Redesigning an antibody against a Clostridioides DUF6877 family protein

The target is a DUF6877 family protein from Clostridioides: MKNKVEINNIQQLNDALNKYNIPFDVLSDIDRRICGWMATGGNEDDAYIKQQYRYVEKFINLFCD

The starting antibody Fv, numbered sequentially along each chain, is: VH: QVQLQESGAGLVKPSETLSLTCGVAGGYFILHPWSWIRQPPGKGLEWIGEIDDEGNTNYNPSLKSRVTISVDTSKSQFSLKLSSVTAADTAVYYCARGSQVGGGYSSLDYWGQGTLVTVSS VL: DIQMTQSPSILSASVGDRVTITCRASQSIDIYLAWYQQKPGKAPTLVIYDTFLLKSGVPSRFSGTESGTEFTLTISSLQPDDFATYYCQQYNSYPYTFGQGTKLEIK

Predicted starting complex, target first:
């Protein structure tokens, strides 16, 4: 009962998205942002991607469990 | 999916306070920042301000001394008060949702229909 | 405040045309630029966010690009539903600011 999810890389993001029951529209939005960023030559360490981690953490902590 | 609806008096007397409420249905109210935007008839869009998921407000400096934006999370509503109005404040007022929270900046992905507020004696 | 300058103010075009609308920021806004479409008597609707991402349900004929502080909305083959006024908006820095609008109308 202790820790919520903590996401700091793509693998941990994928693990969290598979573990919790995330609504399709939330999954779709996150996927679009991440894939779009990578397609422009961005990488997973960029602040834009880390922003997606914070969104997913907050969603899970508030609406899952 | 997410629906926003503005409500409030459509006619306000000069020097009084314009007061609007935006009701939000669907989506995840406490995750998102919420904005007010206005558009004078026949003119462009002006951002009034926003309230974020932690209750912090940011206002357009041109209006800052007259603007208050507040939120009631239990009702999924947020509101606008604009004091000391003049005819220059006549506009269509829109509420809108910021697309994401969490350290980033948000586009406005869902808008209400808008409500005309006329300032007239 | 960051000024957003759109050009042209009015664009006349025919169905099937490729059209471009430009928005220039007075200083760097990174990628934090959105495009909105507004039809008369209606609220604006989001078309493109974060410079190049299409809002869900927006046709793929819409695209966004940037070069430095110049941002471009492109419609590859104009359709009747696309005649509207378009606004850009920056959300890099407070206060968030809109361009003055580009009216895209039938030639």
């Amino acid at each position: 009962m202790k820790n919520k999810v903590e996401i700091n890389n793509i693998q941990q993001l994928n693990d969290a998205l598979n573990k919790y029951n995330i609504p399709f529209d939330v999954l779709s939005d996150i996927d679009r942002r991440i894939c779009g960023w990578m397609a422009t030559g961005g990488n997973e360490d960029d602040a834009y991607i880390k922003q997606q981690y914070r969104y997913v953490e907050k969603f899970i902590n508030l609406f899952c469990d | 999916q997410v629906q926003l609806q503005e409500s409030g008096a459509g006619l306000v007397k000069p020097s009084e306070t314009l007061s609007l409420t935006c009701g939000v249905a669907g989506g995840y109210f406490i995750l998102h920042p919420w904005s007010w935007i206005r558009q004078p008839p026949g003119k462009g869009l002006e951002w009034i301000g926003e309230i974020d998921d932690e209750g912090n407000t940011n206002y357009n400096p041109s209006l800052k001394s007259r603007v208050t934006i507040s939120v009631d999370t239990s009702k999924s509503q947020f509101s606008l008060k604009l004091s000391s109005v003049t005819a220059a404040d006549t506009a269509v007022y829109y509420c809108a949702r910021g697309s994401q929270v969490g350290g980033g900046y948000s586009s406005l992905d869902y808008w209400g229909q808008g409500t005309l507020v006329t300032v007239s004696s | 405040d960051i000024q957003m300058t759109q050009s042209p103010s009015i664009l006349s075009a025919s169905v099937g045309d490729r059209v471009t609308i430009t928005c220039r920021a007075s200083q760097s806004i990174d990628i934090y630029l959105a495009w909105y479409q507004q039809k008369p008597g209606k609220a604006p609707t989001l078309v493109i966010y974060d410079t190049f991402l299409l809002k869900s349900g927006v046709p793929s004929r819409f695209s966004g690009t940037e070069s430095g502080t110049e941002f471009t909305l492109t419609i590859s083959s104009l359709q009747p539903d696309d005649f509207a006024t378009y606004y850009c908006q920056q959300y890099n820095s407070y206060p968030y600011t809109f361009g003055q609008g580009t009216k895209l109308e039938i030639k």

All structures and binding effects described here come from computation, not from measurement.

Claim: the H:G104E variant is a better predicted binder than the baseline, the best design so far. Agree or disagree? (H: and L: mark the heavy and light chains; target residues have no prefix.)

Result: Disagree; it is predicted to be about equal. In CDR-H3, H:G104 makes a backbone hydrogen bond to Q51, while the glutamate finds no lasting partner. That bond appears dispensable, and the starting design remains the baseline.

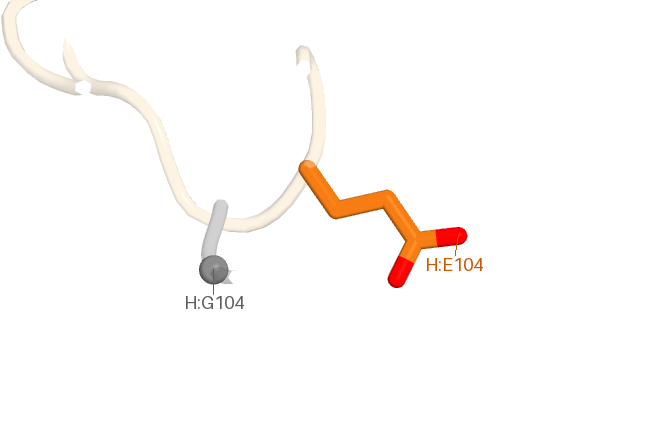
H:G104E with the old binder overlaid on the new pose; old side chains are gray, new ones orange and target residues blue, though none is near enough to appear here. Each close-up shows one of several predicted models, with close polar atoms joined by dashes; the text counts only contacts that most of the models share.

Does the L:L53Q variant outperform the baseline in predicted binding?

Result: No, it underperforms. This CDR-L2 leucine rests against R33, whereas glutamine hydrogen bonds to that residue's backbone. Arginine has a greasy stem beneath its charged tip, and covering it may be worth more than the new polar contact.

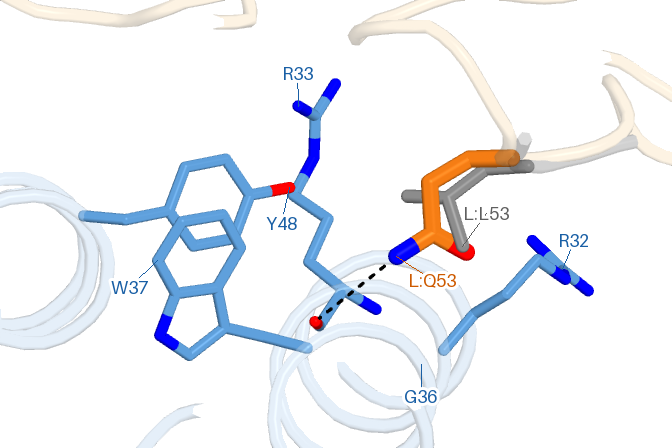
L:L53Q beside target residues R32, R33, G36, W37 and Y48.

Claim: the H:Q100L variant and the baseline are expected to bind about equally. True or false?

Result: True, about equally. In CDR-H3, H:Q100 lies against R33 and Y55 and hydrogen bonds to Q52. Leucine keeps only the R33 contact, so its hydrophobic surface perhaps offsets the losses in this setting. The glutamine stays.

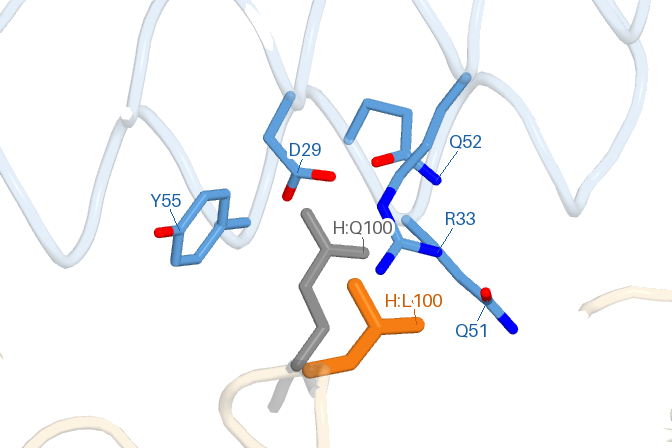
H:Q100L among target residues D29, R33, Q51, Q52 and Y55.

Does L:D50N/L:F52V reduce predicted binding?

Result: Yes, it reduces it. In CDR-L2, L:D50 forms a salt bridge with R33 and a hydrogen bond to Y48; neutral asparagine merely leans on Y48. Valine hardly reaches T40, which the larger L:F52 covers. Losing the charge pair is a plausible cause, but the replacements are not tested separately, and neither is kept.

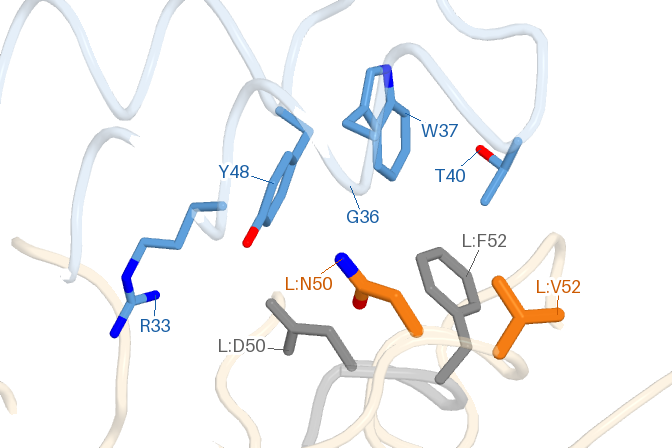
L:D50N/L:F52V with target residues R33, W37, T40 and Y48.

Could H:Y28R weaken the modelled interaction?

Result: Unlikely; it should strengthen it. The CDR-H1 tyrosine sits against V26, F59 and F63. Arginine gives up V26 but still lies along the phenylalanines and adds a salt bridge to D25, which probably suits a hydrophobic patch with an acidic edge. Elsewhere, H:L31 gains contact with L62 and H:D53 loses its salt bridge to K58. H:Y28R joins the baseline.

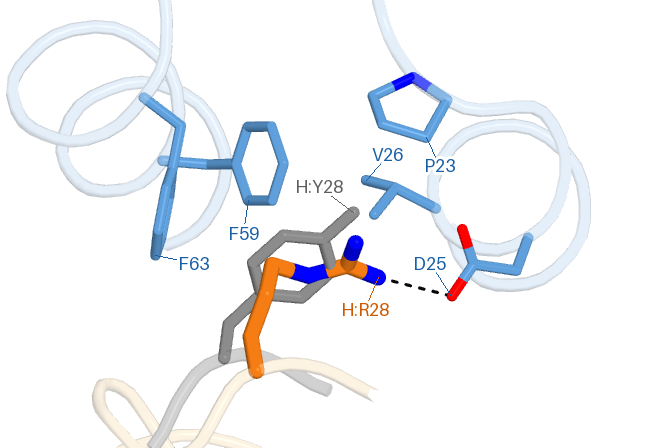
H:Y28R near target residues P23, D25, V26, F59 and F63.

Does H:Q100H damage computed binding?

Result: It does; predicted binding suffers. Histidine keeps this CDR-H3 position against R33 but loses Y55 and the bond to Q52, and the baseline's hydrogen bond from H:S99 to R33 also disappears. Leucine tolerates the same direct losses in the starting design, so the disturbed neighbour or the rigid ring may be the difference.

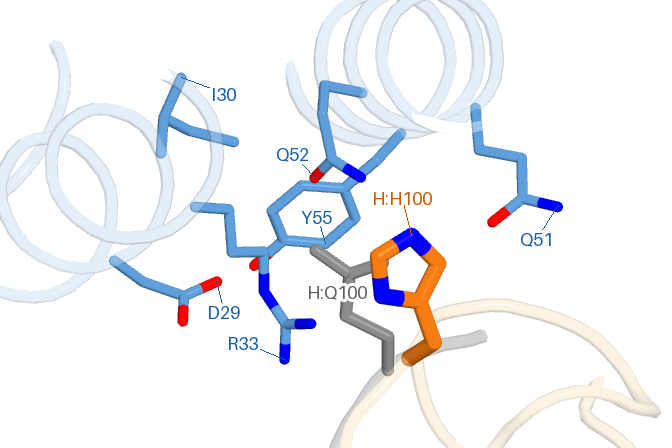
H:Q100H among target residues D29, R33, Q51, Q52 and Y55.

Claim: the L:Y49W/L:D50Y variant is a better predicted binder than the baseline. Agree or disagree?

Result: Disagree; it is predicted to bind far worse. Framework residue L:Y49 lies against R32 and R33, next to the CDR-L2 salt bridge from L:D50. The variant cannot be placed reliably on the target, so its contacts are unknown. Added bulk and lost charge beside R33 are reasonable suspects.

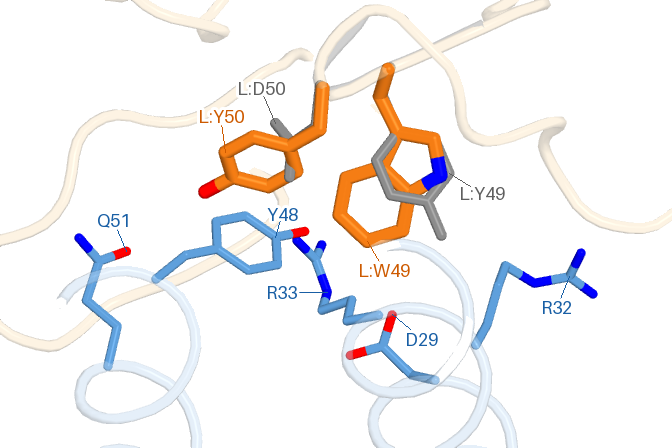
L:Y49W/L:D50Y overlaid on the earlier design's pose, with target residues R32, R33 and Y48.

Does the H:Q100V/L:L54K variant outperform the baseline in predicted binding?

Result: No, it underperforms by a wide margin. Short, branched valine in CDR-H3 only grazes R33, abandoning Q52 and Y55. In CDR-L2, the backbone hydrogen bond from L:L54 to R32 gives way to a faint contact, possibly because lysine and arginine repel. Either replacement could account for most of the drop.

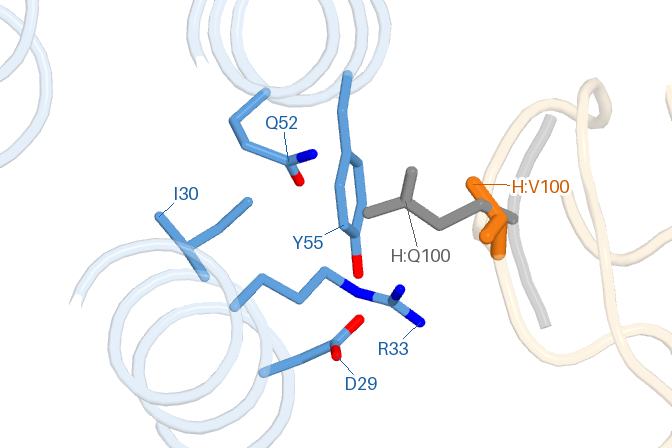
H:Q100V with target residues D29, I30, R33, Q52 and Y55.

Claim: the H:L31W/L:D50W variant and the baseline are expected to bind about equally. True or false?

Result: False; the variant is expected to bind much worse. H:L31 in CDR-H1 nestles among Y55, K58, F59, L62 and F63, where tryptophan may be too large. The CDR-L2 replacement removes the acid that pairs with R33. No trustworthy bound structure emerges, so both explanations are tentative.

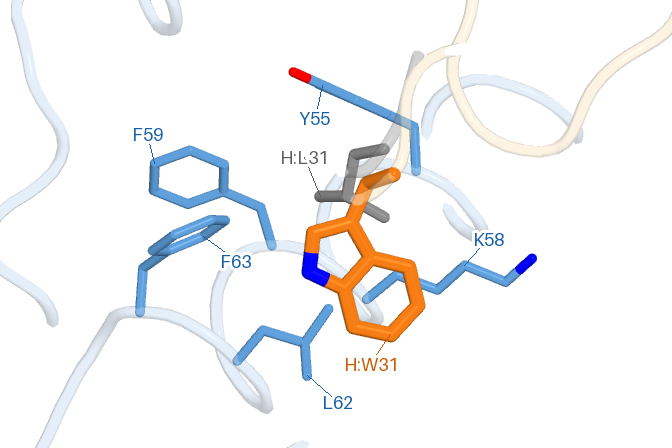
H:L31W overlaid on the earlier design's pose, with target residues Y55, K58, F59, L62 and F63.

Does L:I31Q reduce predicted binding?

Result: Yes, it reduces it. Both side chains at this CDR-L1 position touch W37 and Y48, so the partners alone do not explain the outcome. These aromatic rings probably prefer a hydrocarbon to a polar amide. Elsewhere, H:L31 loses L62, and new salt bridges from H:D53 and H:E54 to K58 do not rescue the variant.

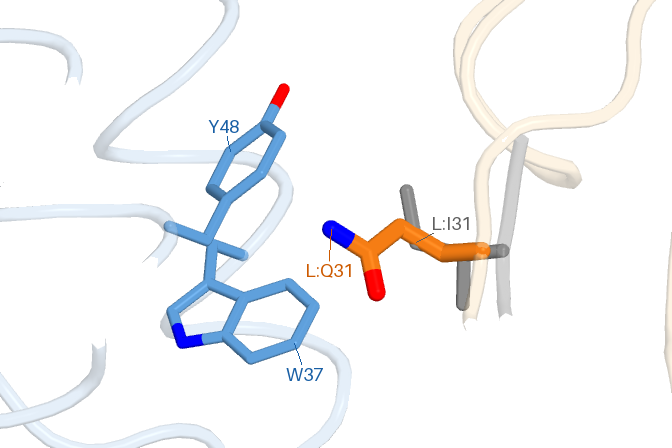
L:I31Q beside target residues W37 and Y48.

Could H:V101I/L:Y32F weaken the modelled interaction?

Result: Yes, it likely weakens it greatly. In CDR-H3, isoleucine presses on Y55 and K58, which valine only brushes. In CDR-L1, phenylalanine lacks tyrosine's hydroxyl, loses the hydrogen bond to Q51 and just skims Y48. Crowding, the missing bond or both could be responsible; closer contact does not guarantee a better fit.

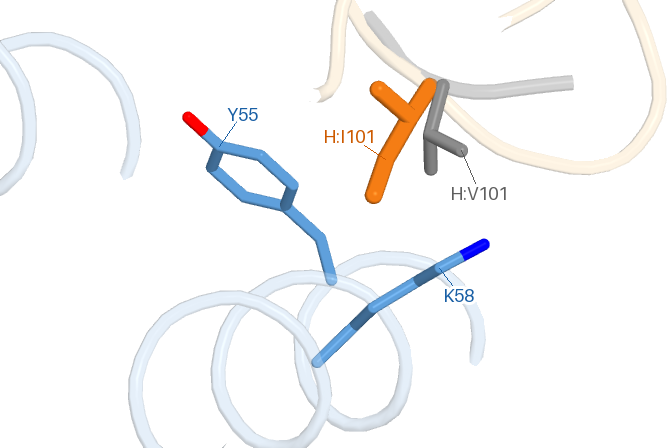
H:V101I beside target residues Y55 and K58.

Does H:I30E/H:V101G damage computed binding?

Result: It doesn't; predicted binding improves. In CDR-H1, glutamate retains isoleucine's contact with L62 but not F63. In CDR-H3, glycine stays at the fringe of Y55 and K58, as valine does. The gains appear elsewhere: H:R28 reaches P23, and H:D53 recovers its salt bridge to K58. Extra negative charge near that lysine or a more flexible loop may help, and both replacements enter the baseline.

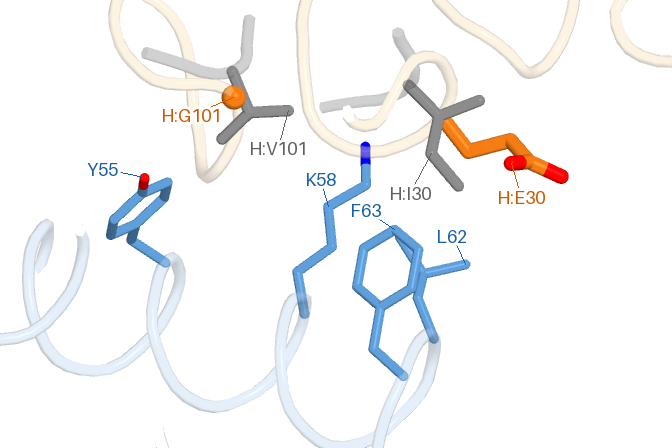
H:I30E/H:V101G with target residues Y55, K58, L62 and F63.

Claim: the H:Y105H/H:S107A variant is a better predicted binder than the baseline. Agree or disagree?

Result: Agree, it is predicted to bind better. Both positions are in CDR-H3. H:Y105 scarcely meets Q51, whereas histidine makes a backbone hydrogen bond to it; neither H:S107 nor the alanine holds a target contact. H:Q100 gains a hydrogen bond to D29, while L:Y32 loses its bond to Q51. The pair may settle the loop differently, and both are carried forward.

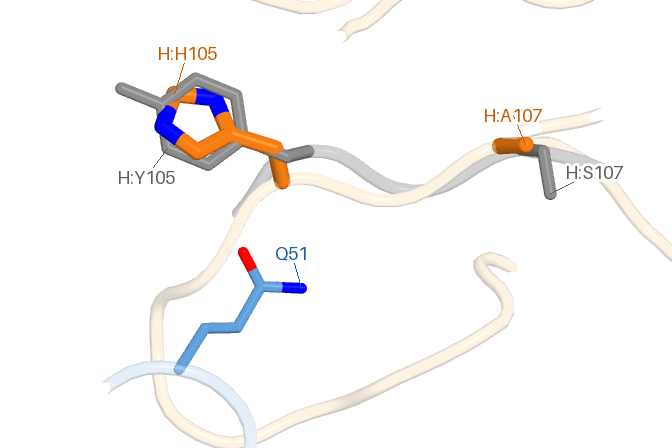
H:Y105H/H:S107A with target residue Q51.

Does the H:Q100L variant outperform this baseline in predicted binding?

Result: No, it falls far short. The CDR-H3 glutamine now hydrogen bonds to D29, Q51 and Q52. Leucine touches Y55 and makes a backbone hydrogen bond to R33, but has no amide to sustain that network, and the H:S99 bond to R33 goes too. A replacement that is neutral in the starting design is costly here, probably because glutamine now does more.

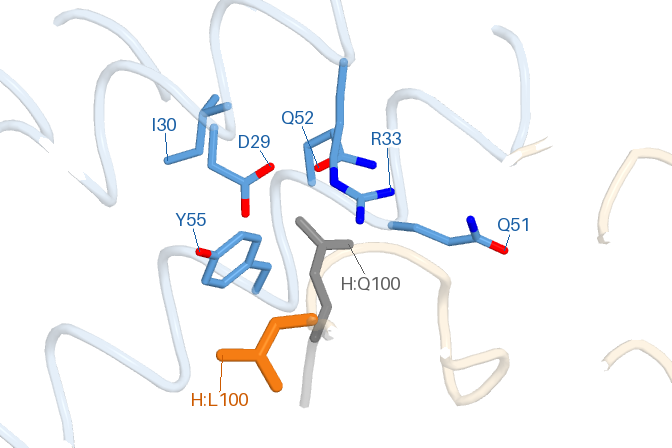
H:Q100L among target residues D29, I30, R33, Q51, Q52 and Y55.

Claim: the L:Y32W/L:D50A variant and the baseline are expected to bind about equally. True or false?

Result: False; the variant is expected to bind worse. In CDR-L1, tryptophan extends tyrosine's contact with Y48 to A47 and Q51. In CDR-L2, alanine still touches Y48 but cannot hydrogen bond to it or pair with R33. The broader packing seems not to repay those losses, and the baseline stands.

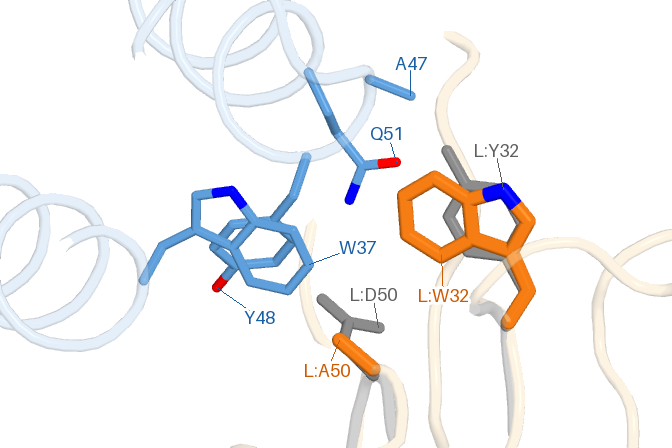
L:Y32W/L:D50A with the old binder overlaid on the new pose, near target residues W37, A47, Y48 and Q51.

The best design overall carries H:Y28R/H:I30E/H:V101G/H:Y105H/H:S107A, has a confidently modelled interface and is predicted to bind far better than the start: VH: QVQLQESGAGLVKPSETLSLTCGVAGGRFELHPWSWIRQPPGKGLEWIGEIDDEGNTNYNPSLKSRVTISVDTSKSQFSLKLSSVTAADTAVYYCARGSQGGGGHSALDYWGQGTLVTVSS VL: DIQMTQSPSILSASVGDRVTITCRASQSIDIYLAWYQQKPGKAPTLVIYDTFLLKSGVPSRFSGTESGTEFTLTISSLQPDDFATYYCQQYNSYPYTFGQGTKLEIK

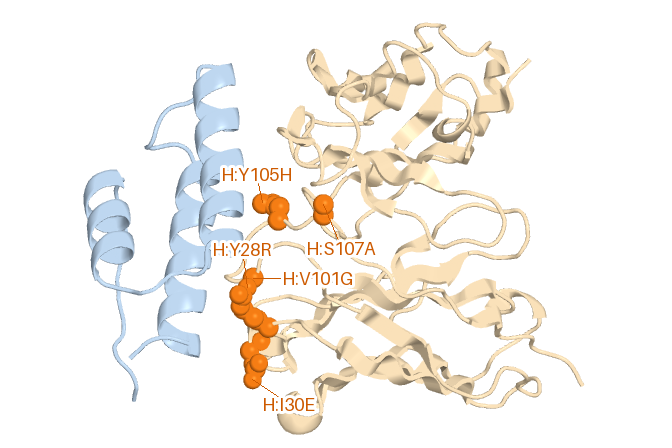
The final complex, with the target pale blue, the binder pale orange and side chains that differ from the start as orange spheres.

On the heavy chain, the predictions favor arginine at H:28 to span F59, F63 and acidic D25, leucine at H:31 against Y55 and F59, and an acid at H:53 facing K58. They favor glutamine at H:100, especially once it can bond to D29, Q51 and Q52. H:E30 with H:G101, and H:H105 with H:A107, are supported only as pairs.

On the light chain, the predictions favor aspartate at L:50 for R33 and Y48, with aliphatic side chains at L:31 against W37 and Y48 and at L:53 along R33. Every variant lacking L:D50 fares worse, although each carries another replacement too. The changes to avoid are removing that acid, putting glutamine at those hydrophobic contacts, replacing a well-connected H:Q100 and, more tentatively, adding bulk at H:31, H:101 or L:49.